The target surface covered by this binder is made of loops and short stretches of helix, mostly polar or charged, with a phenylalanine among them. It belongs to a ribosomal protein eL8/eL30/eS12/Gadd45 domain-containing protein from Staphylococcus felis, and the binder is a helical miniprotein of 90 residues. All structures and binding outcomes described here are computed, and none is measured.

Target sequence: MNHQSFLNFLGIAMRAGKVKTGEAVILTELKKKQLKLVLIAKDASKNTQHQMINKCNTYQIPYRIVCDRFELGNALGKSARVNVGITDQGFAKKLISMIDE

Starting binder: SAEERVEAYYREYLEKLGGDALKRDMLRAQLEMLRIEARQEGKTPEEFAREAIEAIRSLYEYIKDMKDPEARERMARRLEAMRRRIRAAQ

A model of the two together, with the target as the first chain:
Amino acid sequence: MNHQSFLNFLGIAMRAGKVKTGEAVILTELKKKQLKLVLIAKDASKNTQHQMINKCNTYQIPYRIVCDRFELGNALGKSARVNVGITDQGFAKKLISMIDE
Amino acid sequence: SAEERVEAYYREYLEKLGGDALKRDMLRAQLEMLRIEARQEGKTPEEFAREAIEAIRSLYEYIKDMKDPEARERMARRLEAMRRRIRAAQ
Repeated sequence: MNHQSFLNFLGIAMRAGKVKTGEAVILTELKKKQLKLVLIAKDASKNTQHQMINKCNTYQIPYRIVCDRFELGNALGKSARVNVGITDQGFAKKLISMIDE
Repeated sequence: SAEERVEAYYREYLEKLGGDALKRDMLRAQLEMLRIEARQEGKTPEEFAREAIEAIRSLYEYIKDMKDPEARERMARRLEAMRRRIRAAQ
């Protein structure tokens, strides 16, 4: 995966209003079926990763473990983020294709 | 009281970090960025408190056992980047 291209595209998704952050917000949006992808930071604790993965599996939403929390936060113009939700299918598909390359 | 809860939580984790100035400064900078974000985004006190407590705990868990010199150097560079953003927001 080309990390810089991925992070740049994540920033585009944020500016387009297609990104949610914060564990509580992401859990709410998962329950509403409003998320198309969840990104989880590589440096999140095992407990944090497992809890979010379990929720994604419960609501049948794809997830990927990528980047560290500072890379994710910086791409969004924010402080460190361990969970990032994508609300748009088009952005989600492109981000997944970049990760899986 | 939402602010008082955040301050109490922050102080507790700050004490757990002991005298490690770099780690303490990281936690402080994270909280300040979260306050700036909350103001800019119009978050309620309860929304801010929930997010801040989560972020403080998460960052503490990430940094508490960090001793590797290269990891610490990366942390110092991230701290400086955070400080620039805090200054720019003032």

The binder's second helix meets the target loop from Lys78 to Arg81, its third passes the target's Glu23, Asp43 and Arg69, and its fourth reaches the target's Asp68 and Phe70. Each mutant is compared with the template, the best design so far. Mutated residues are always the binder's.

The first mutant combines Glu51 to Gln with Tyr62 to Phe, both in the third helix, and is predicted to be helpful. Gln51 grazes the target's Arg81, where the glutamate had no lasting contact. Phe62 rests against the target's Asp43, Arg69 and Phe70 as the tyrosine did, so the hydroxyl appears dispensable. Neither mutation can be credited alone, and both enter the template.

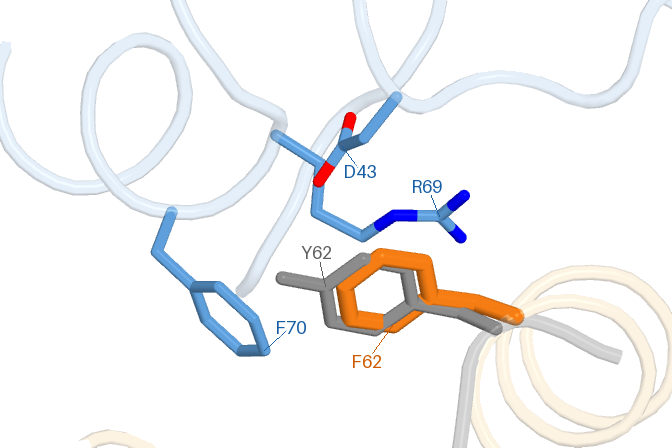
Tyr62 to Phe beside the target's Asp43, Arg69 and Phe70, with the old side chain gray, the new one orange and target residues blue. In every panel, a dashed line is a polar contact in that particular model; the text counts only contacts that most of the models share.

Glu54 to Gln, in the same helix, is predicted to be harmful. The glutamate lies against the target's Glu23 and hydrogen-bonds to its backbone, whereas glutamine only brushes it. That bond apparently matters more than relief from the neighboring negative charge. Glu54 stays.

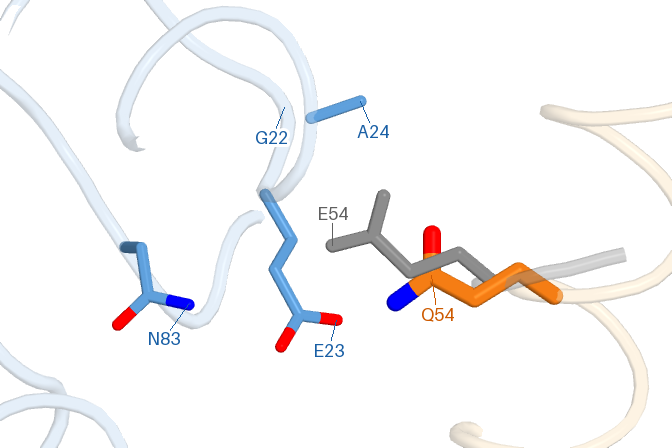
Glu54 to Gln near the target's Gly22, Glu23 and Ala24.

Pairing Gln51 to Glu with Glu54 to Gln also gives a harmful prediction. Position 51 loses its faint touch on the target's Arg81, and position 54 again loses the bond to the target's Glu23 backbone. Restoring an acid at 51 does not replace the one at 54.

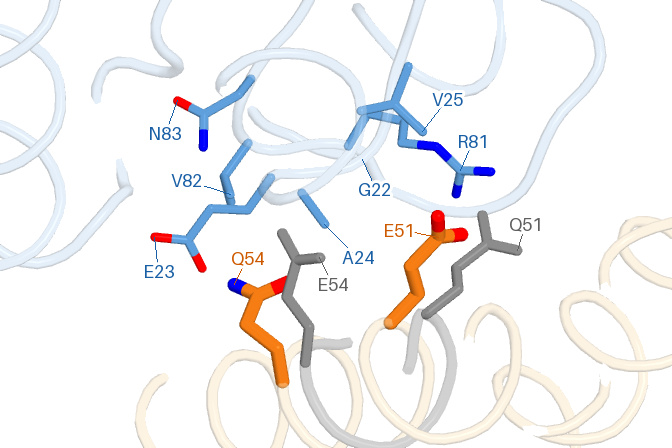
Gln51 to Glu and Glu54 to Gln, with the target's Glu23, Ala24 and Arg81.

Leu59 to Tyr together with Arg85 to Gln is predicted to be harmful. Tyr59 leans more fully on the target's Phe70 than leucine does. In the fourth helix, however, the shorter Gln85 gives up arginine's hydrogen bonds to the target's Asn74 and the backbone of Gly77 and Lys78, a plausible source of the loss.

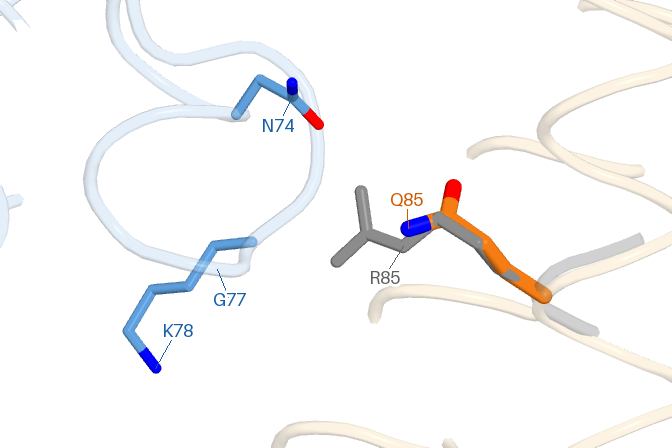
Arg85 to Gln opposite the target's Asn74, Gly77 and Lys78.

For Glu54 to Arg, the prediction is harmful. Arginine forms a salt bridge with the target's Glu23 but surrenders the backbone bond and the close fit. Complementary charge seems a poor exchange for those contacts.

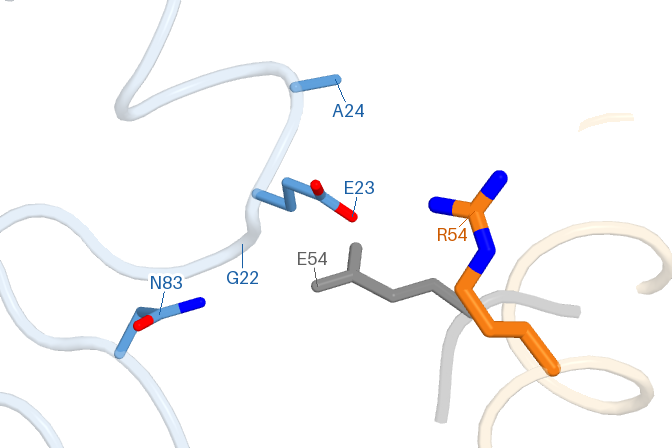
Glu54 to Arg beside the target's Glu23 and Ala24.

Gln30 to Phe with Ser58 to Ala is predicted to be very harmful. In the template, Gln30 of the second helix skims the target's Ser79 and Ala80, while Ser58 of the third hydrogen-bonds to the target's Arg69. The mutant has no reliable bound arrangement, so added bulk and a lost hydroxyl remain equally possible causes.

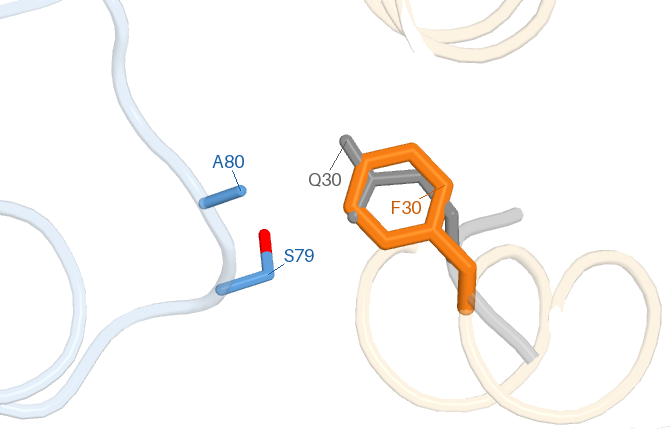
Gln30 to Phe next to the target's Ser79 and Ala80.

The combination of Tyr13 to Leu and Ser58 to Asp is predicted to be helpful. Position 13, in the first helix, has no lasting target contact either way. Asp58 keeps a backbone hydrogen bond with the target's Arg69 and now meets Val82, while the binder's Glu54 gains a bond to the target's Ala24 backbone. An acid near arginine is a likely contributor, though untested alone here. Both mutations are carried forward.

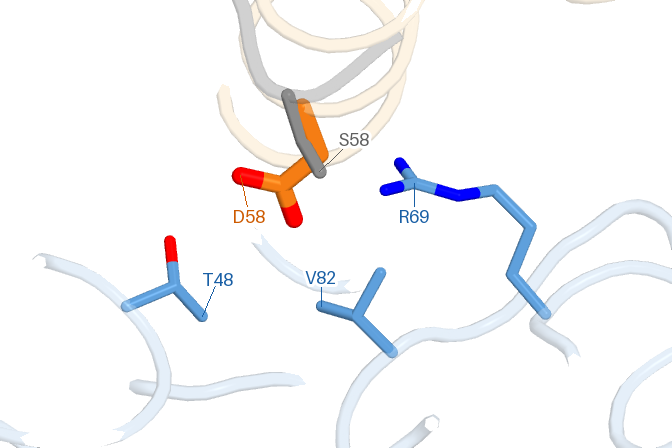
Ser58 to Asp among the target's Thr48, Arg69 and Val82.

Tyr9 to Leu, in the first helix, is predicted to be helpful and joins the template. Neither side chain holds on to the target. Yet the binder's Asp58 trades its backbone bond with the target's Arg69 for hydrogen bonds to Ser45 and Thr48, suggesting an indirect change in how the binder sits.

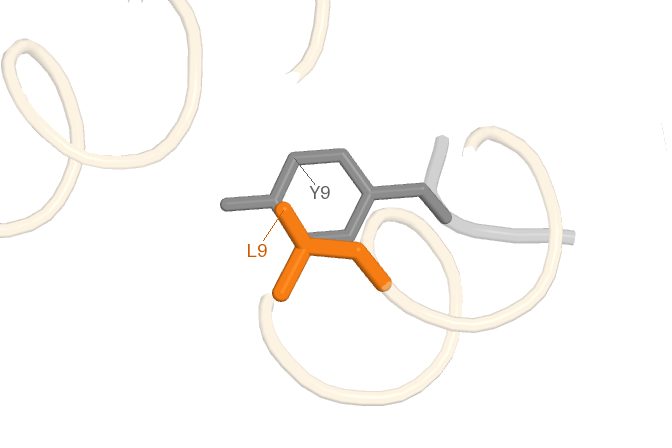
Tyr9 to Leu, with no target residue near enough to draw.

Reverting Asp58 to Ser is predicted to be very harmful. The aspartate bonds to the target's Ser45 and Thr48, forms a salt bridge with Arg69 and touches Val82. Serine keeps only hydrogen bonds with Arg69, and the binder's Gln30 also loses a bond to the target's Ser79. This single mutation isolates the value of Asp58, probably because its carboxylate satisfies hydroxyl, backbone and charged partners together.

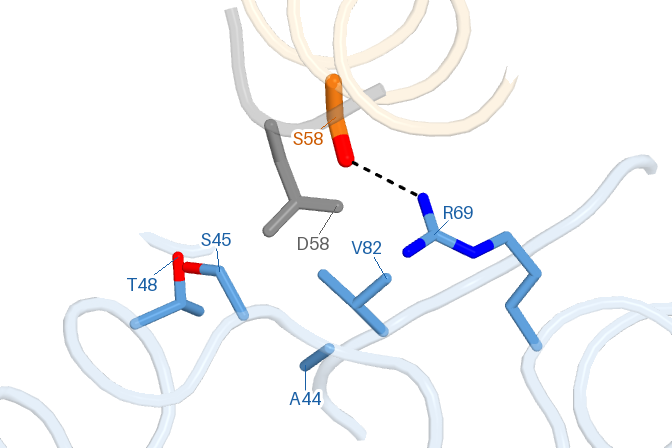
Asp58 to Ser, with the target's Ser45, Thr48, Arg69 and Val82.

Leu14 to Val and Ala71 to Leu, in the first and fourth helices, are together predicted to be helpful. Neither position contacts the target steadily, before or after, but the binder's Met75 settles against the target's Phe70. Altered packing within the binder may be responsible. The template takes both.

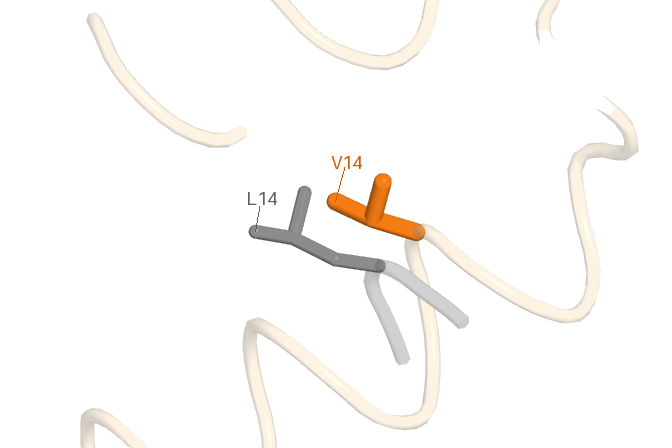
Leu14 to Val, too far from the target for any of its residues to appear.

A very harmful outcome is predicted for Asp58 to Ile with Met82 to Lys. No dependable pose emerges. Isoleucine cannot supply the aspartate's polar bonds, and lysine puts a charge where the fourth helix's methionine covers the target's Phe70. Either could be costly.

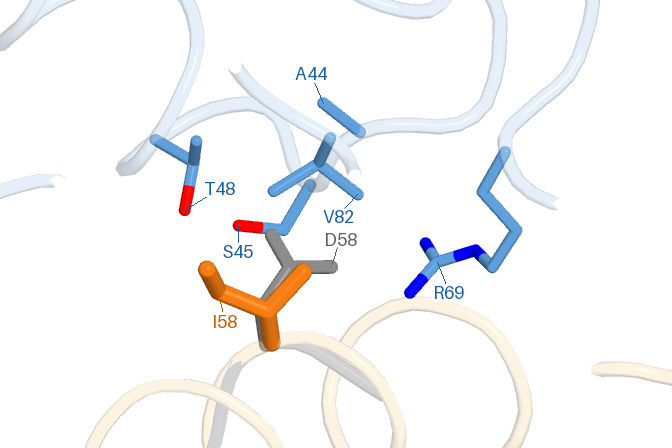
Asp58 to Ile, laid onto the template's pose, near the target's Ser45, Thr48 and Arg69.

Gln30 to His, made alone, is predicted to be very harmful. Glutamine hydrogen-bonds to the target's Ser79, while histidine rests on Ala80 instead. The stiffer ring may be unable to reproduce the amide's geometry, although one lost bond hardly explains so large a drop.

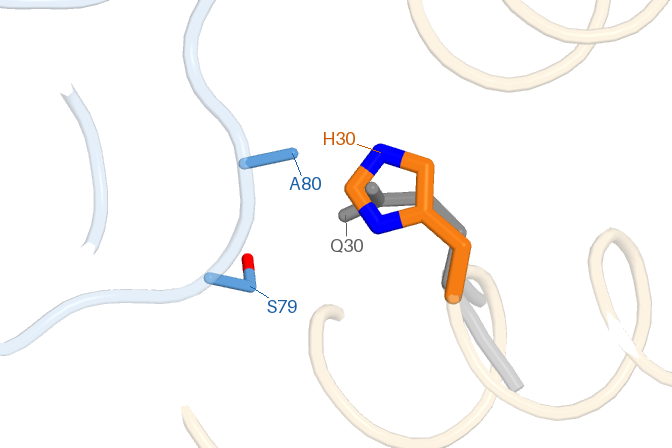
Gln30 to His beside the target's Ser79 and Ala80.

In the fourth helix, Arg78 to Trp is predicted to be harmful. Tryptophan keeps contact with the target's Phe70 and adds Ala80, but cannot form arginine's salt bridge with Asp68. The binder's Arg74 takes over that bridge, and its Met26 replaces Met75 against Phe70. These rearrangements apparently fall short of arginine's combination of charge and packing.

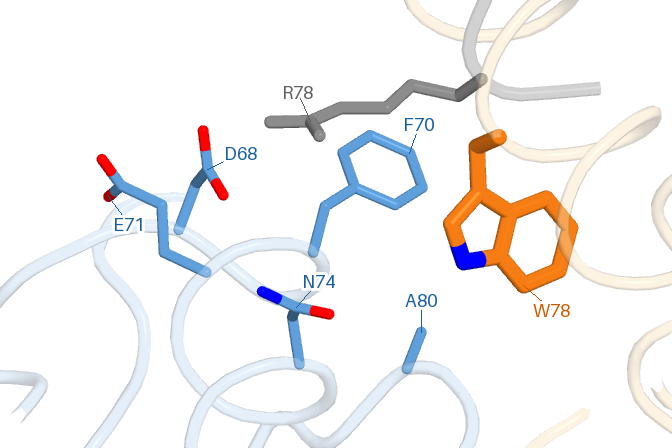
Arg78 to Trp, with the target's Asp68, Phe70 and Ala80.

Shortening Glu37 to Asp, in the second helix, is predicted to be harmful. Both acids hydrogen-bond to the target's Ser79, form a salt bridge with Arg81 and touch Lys78, but aspartate lies less snugly against Ser79. Reach may matter, though contacts gained elsewhere leave the explanation uncertain.

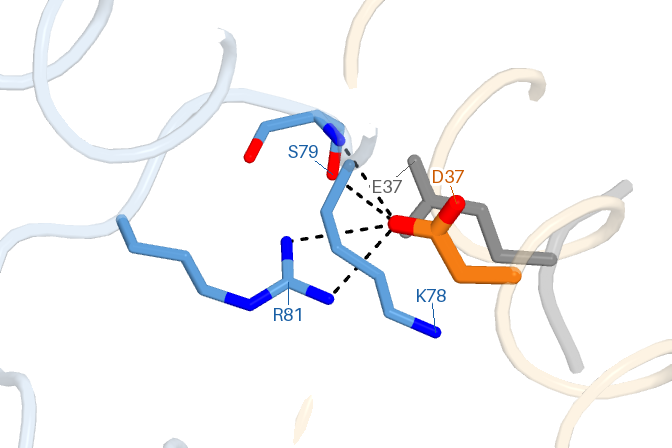
Glu37 to Asp against the target's Lys78, Ser79 and Arg81.

Exchanging the acids, Glu54 to Asp and Asp58 to Glu, is predicted to be harmful. Glu58 preserves the aspartate's bonds, although the binder's Glu61 leaves the target's Ser45. Asp54 loses the backbone bonds to the target's Glu23 and Ala24 while remaining near Glu23's charge, making it the likelier cause.

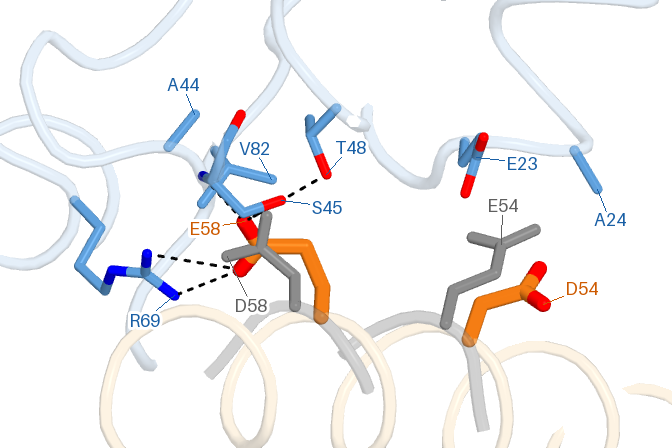
Glu54 to Asp and Asp58 to Glu, with the target's Glu23, Ala24, Ser45, Thr48 and Arg69.

With Gln51 to Leu and Asp58 to Ala, the prediction is very harmful, and the binder finds no convincing placement. Gln51 has only a marginal contact with the target's Arg81 to lose. Alanine removes the whole carboxylate at 58, which probably matters more, given the serine result.

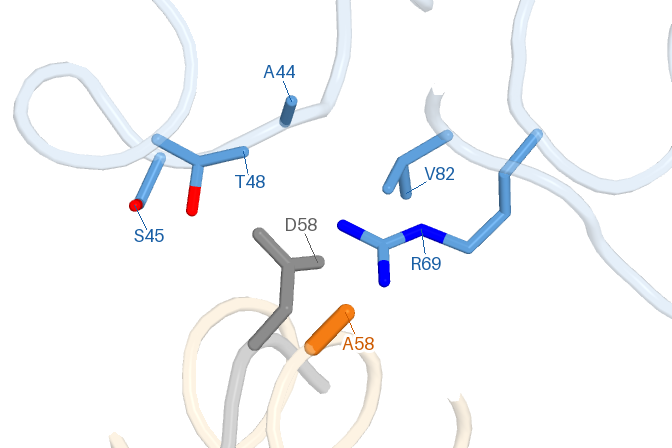
Asp58 to Ala among the target's Ser45, Thr48, Arg69 and Val82.

Leu13 to Phe with Gln40 to Arg is predicted to be harmless, leaving the outcome about the same. Neither position, in the first and second helices respectively, engages the target before or after. The template is unchanged.

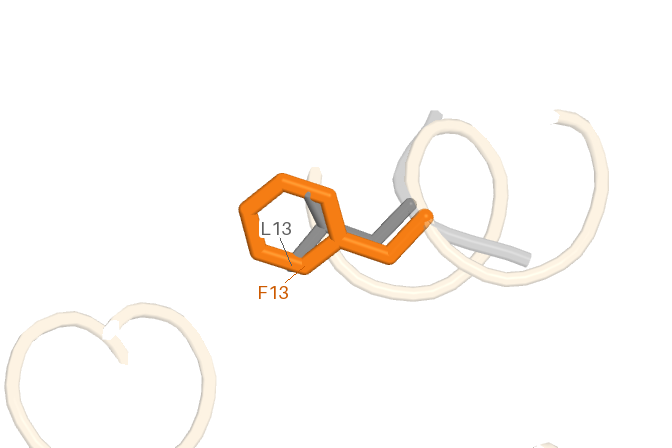
Leu13 to Phe, with no target residue within drawing range.

Glu37 to Asp combined with Gln51 to Asn is predicted to be harmful. Asp37 retains all the glutamate's contacts this time, but Asn51 no longer reaches the target's Arg81, and the binder's Gln30 loses its bond to the target's Ser79. The result agrees with the single mutation at 37, though the contacts explain it only partly.

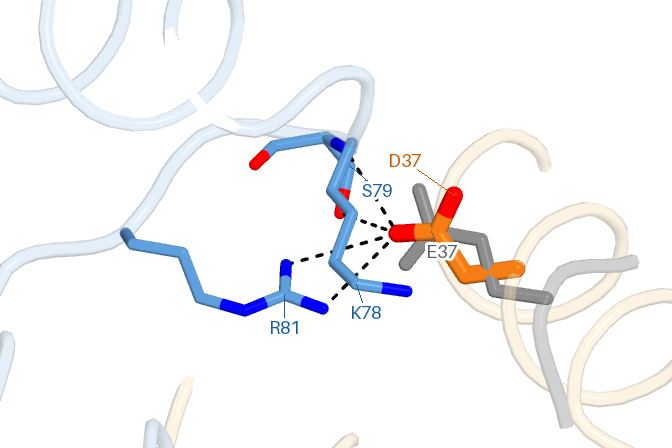
Glu37 to Asp beside the target's Lys78, Ser79 and Arg81.

The best design carries Tyr9 to Leu, Tyr13 to Leu, Leu14 to Val, Glu51 to Gln, Ser58 to Asp, Tyr62 to Phe and Ala71 to Leu. It is predicted to bind far better than the starting design, with a confidently modelled interface.

Final binder: SAEERVEALYRELVEKLGGDALKRDMLRAQLEMLRIEARQEGKTPEEFARQAIEAIRDLYEFIKDMKDPELRERMARRLEAMRRRIRAAQ

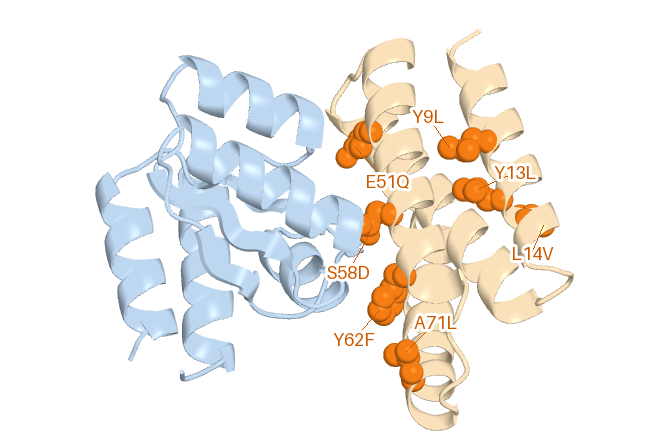
The final complex, with the target pale blue, the binder pale orange and side chains that differ from the start as orange spheres.

Against this target, the predictions favor precisely placed polar groups. The binder's Asp58 is the clearest case, joining the target's Ser45, Thr48 and Arg69. Glutamate is preferred at 54, for the backbone of the target's Glu23 and Ala24, and at 37, for the target's Ser79 and Arg81. Position 30 suits a glutamine that bonds to Ser79, and position 78 an arginine that spans the target's Asp68 and Phe70.

The favored design also covers Phe70 with methionines at 75 and 82 and sets a phenylalanine at 62 against the target's Asp43 and Arg69, though these are not tested singly. Changes in hydrophobic side chains away from the interface can help too. The predictions argue against removing the acid at 58, shortening the glutamates at 37 and 54, placing rings at 30 or 78, and matching charges at 54 at the expense of backbone hydrogen bonds.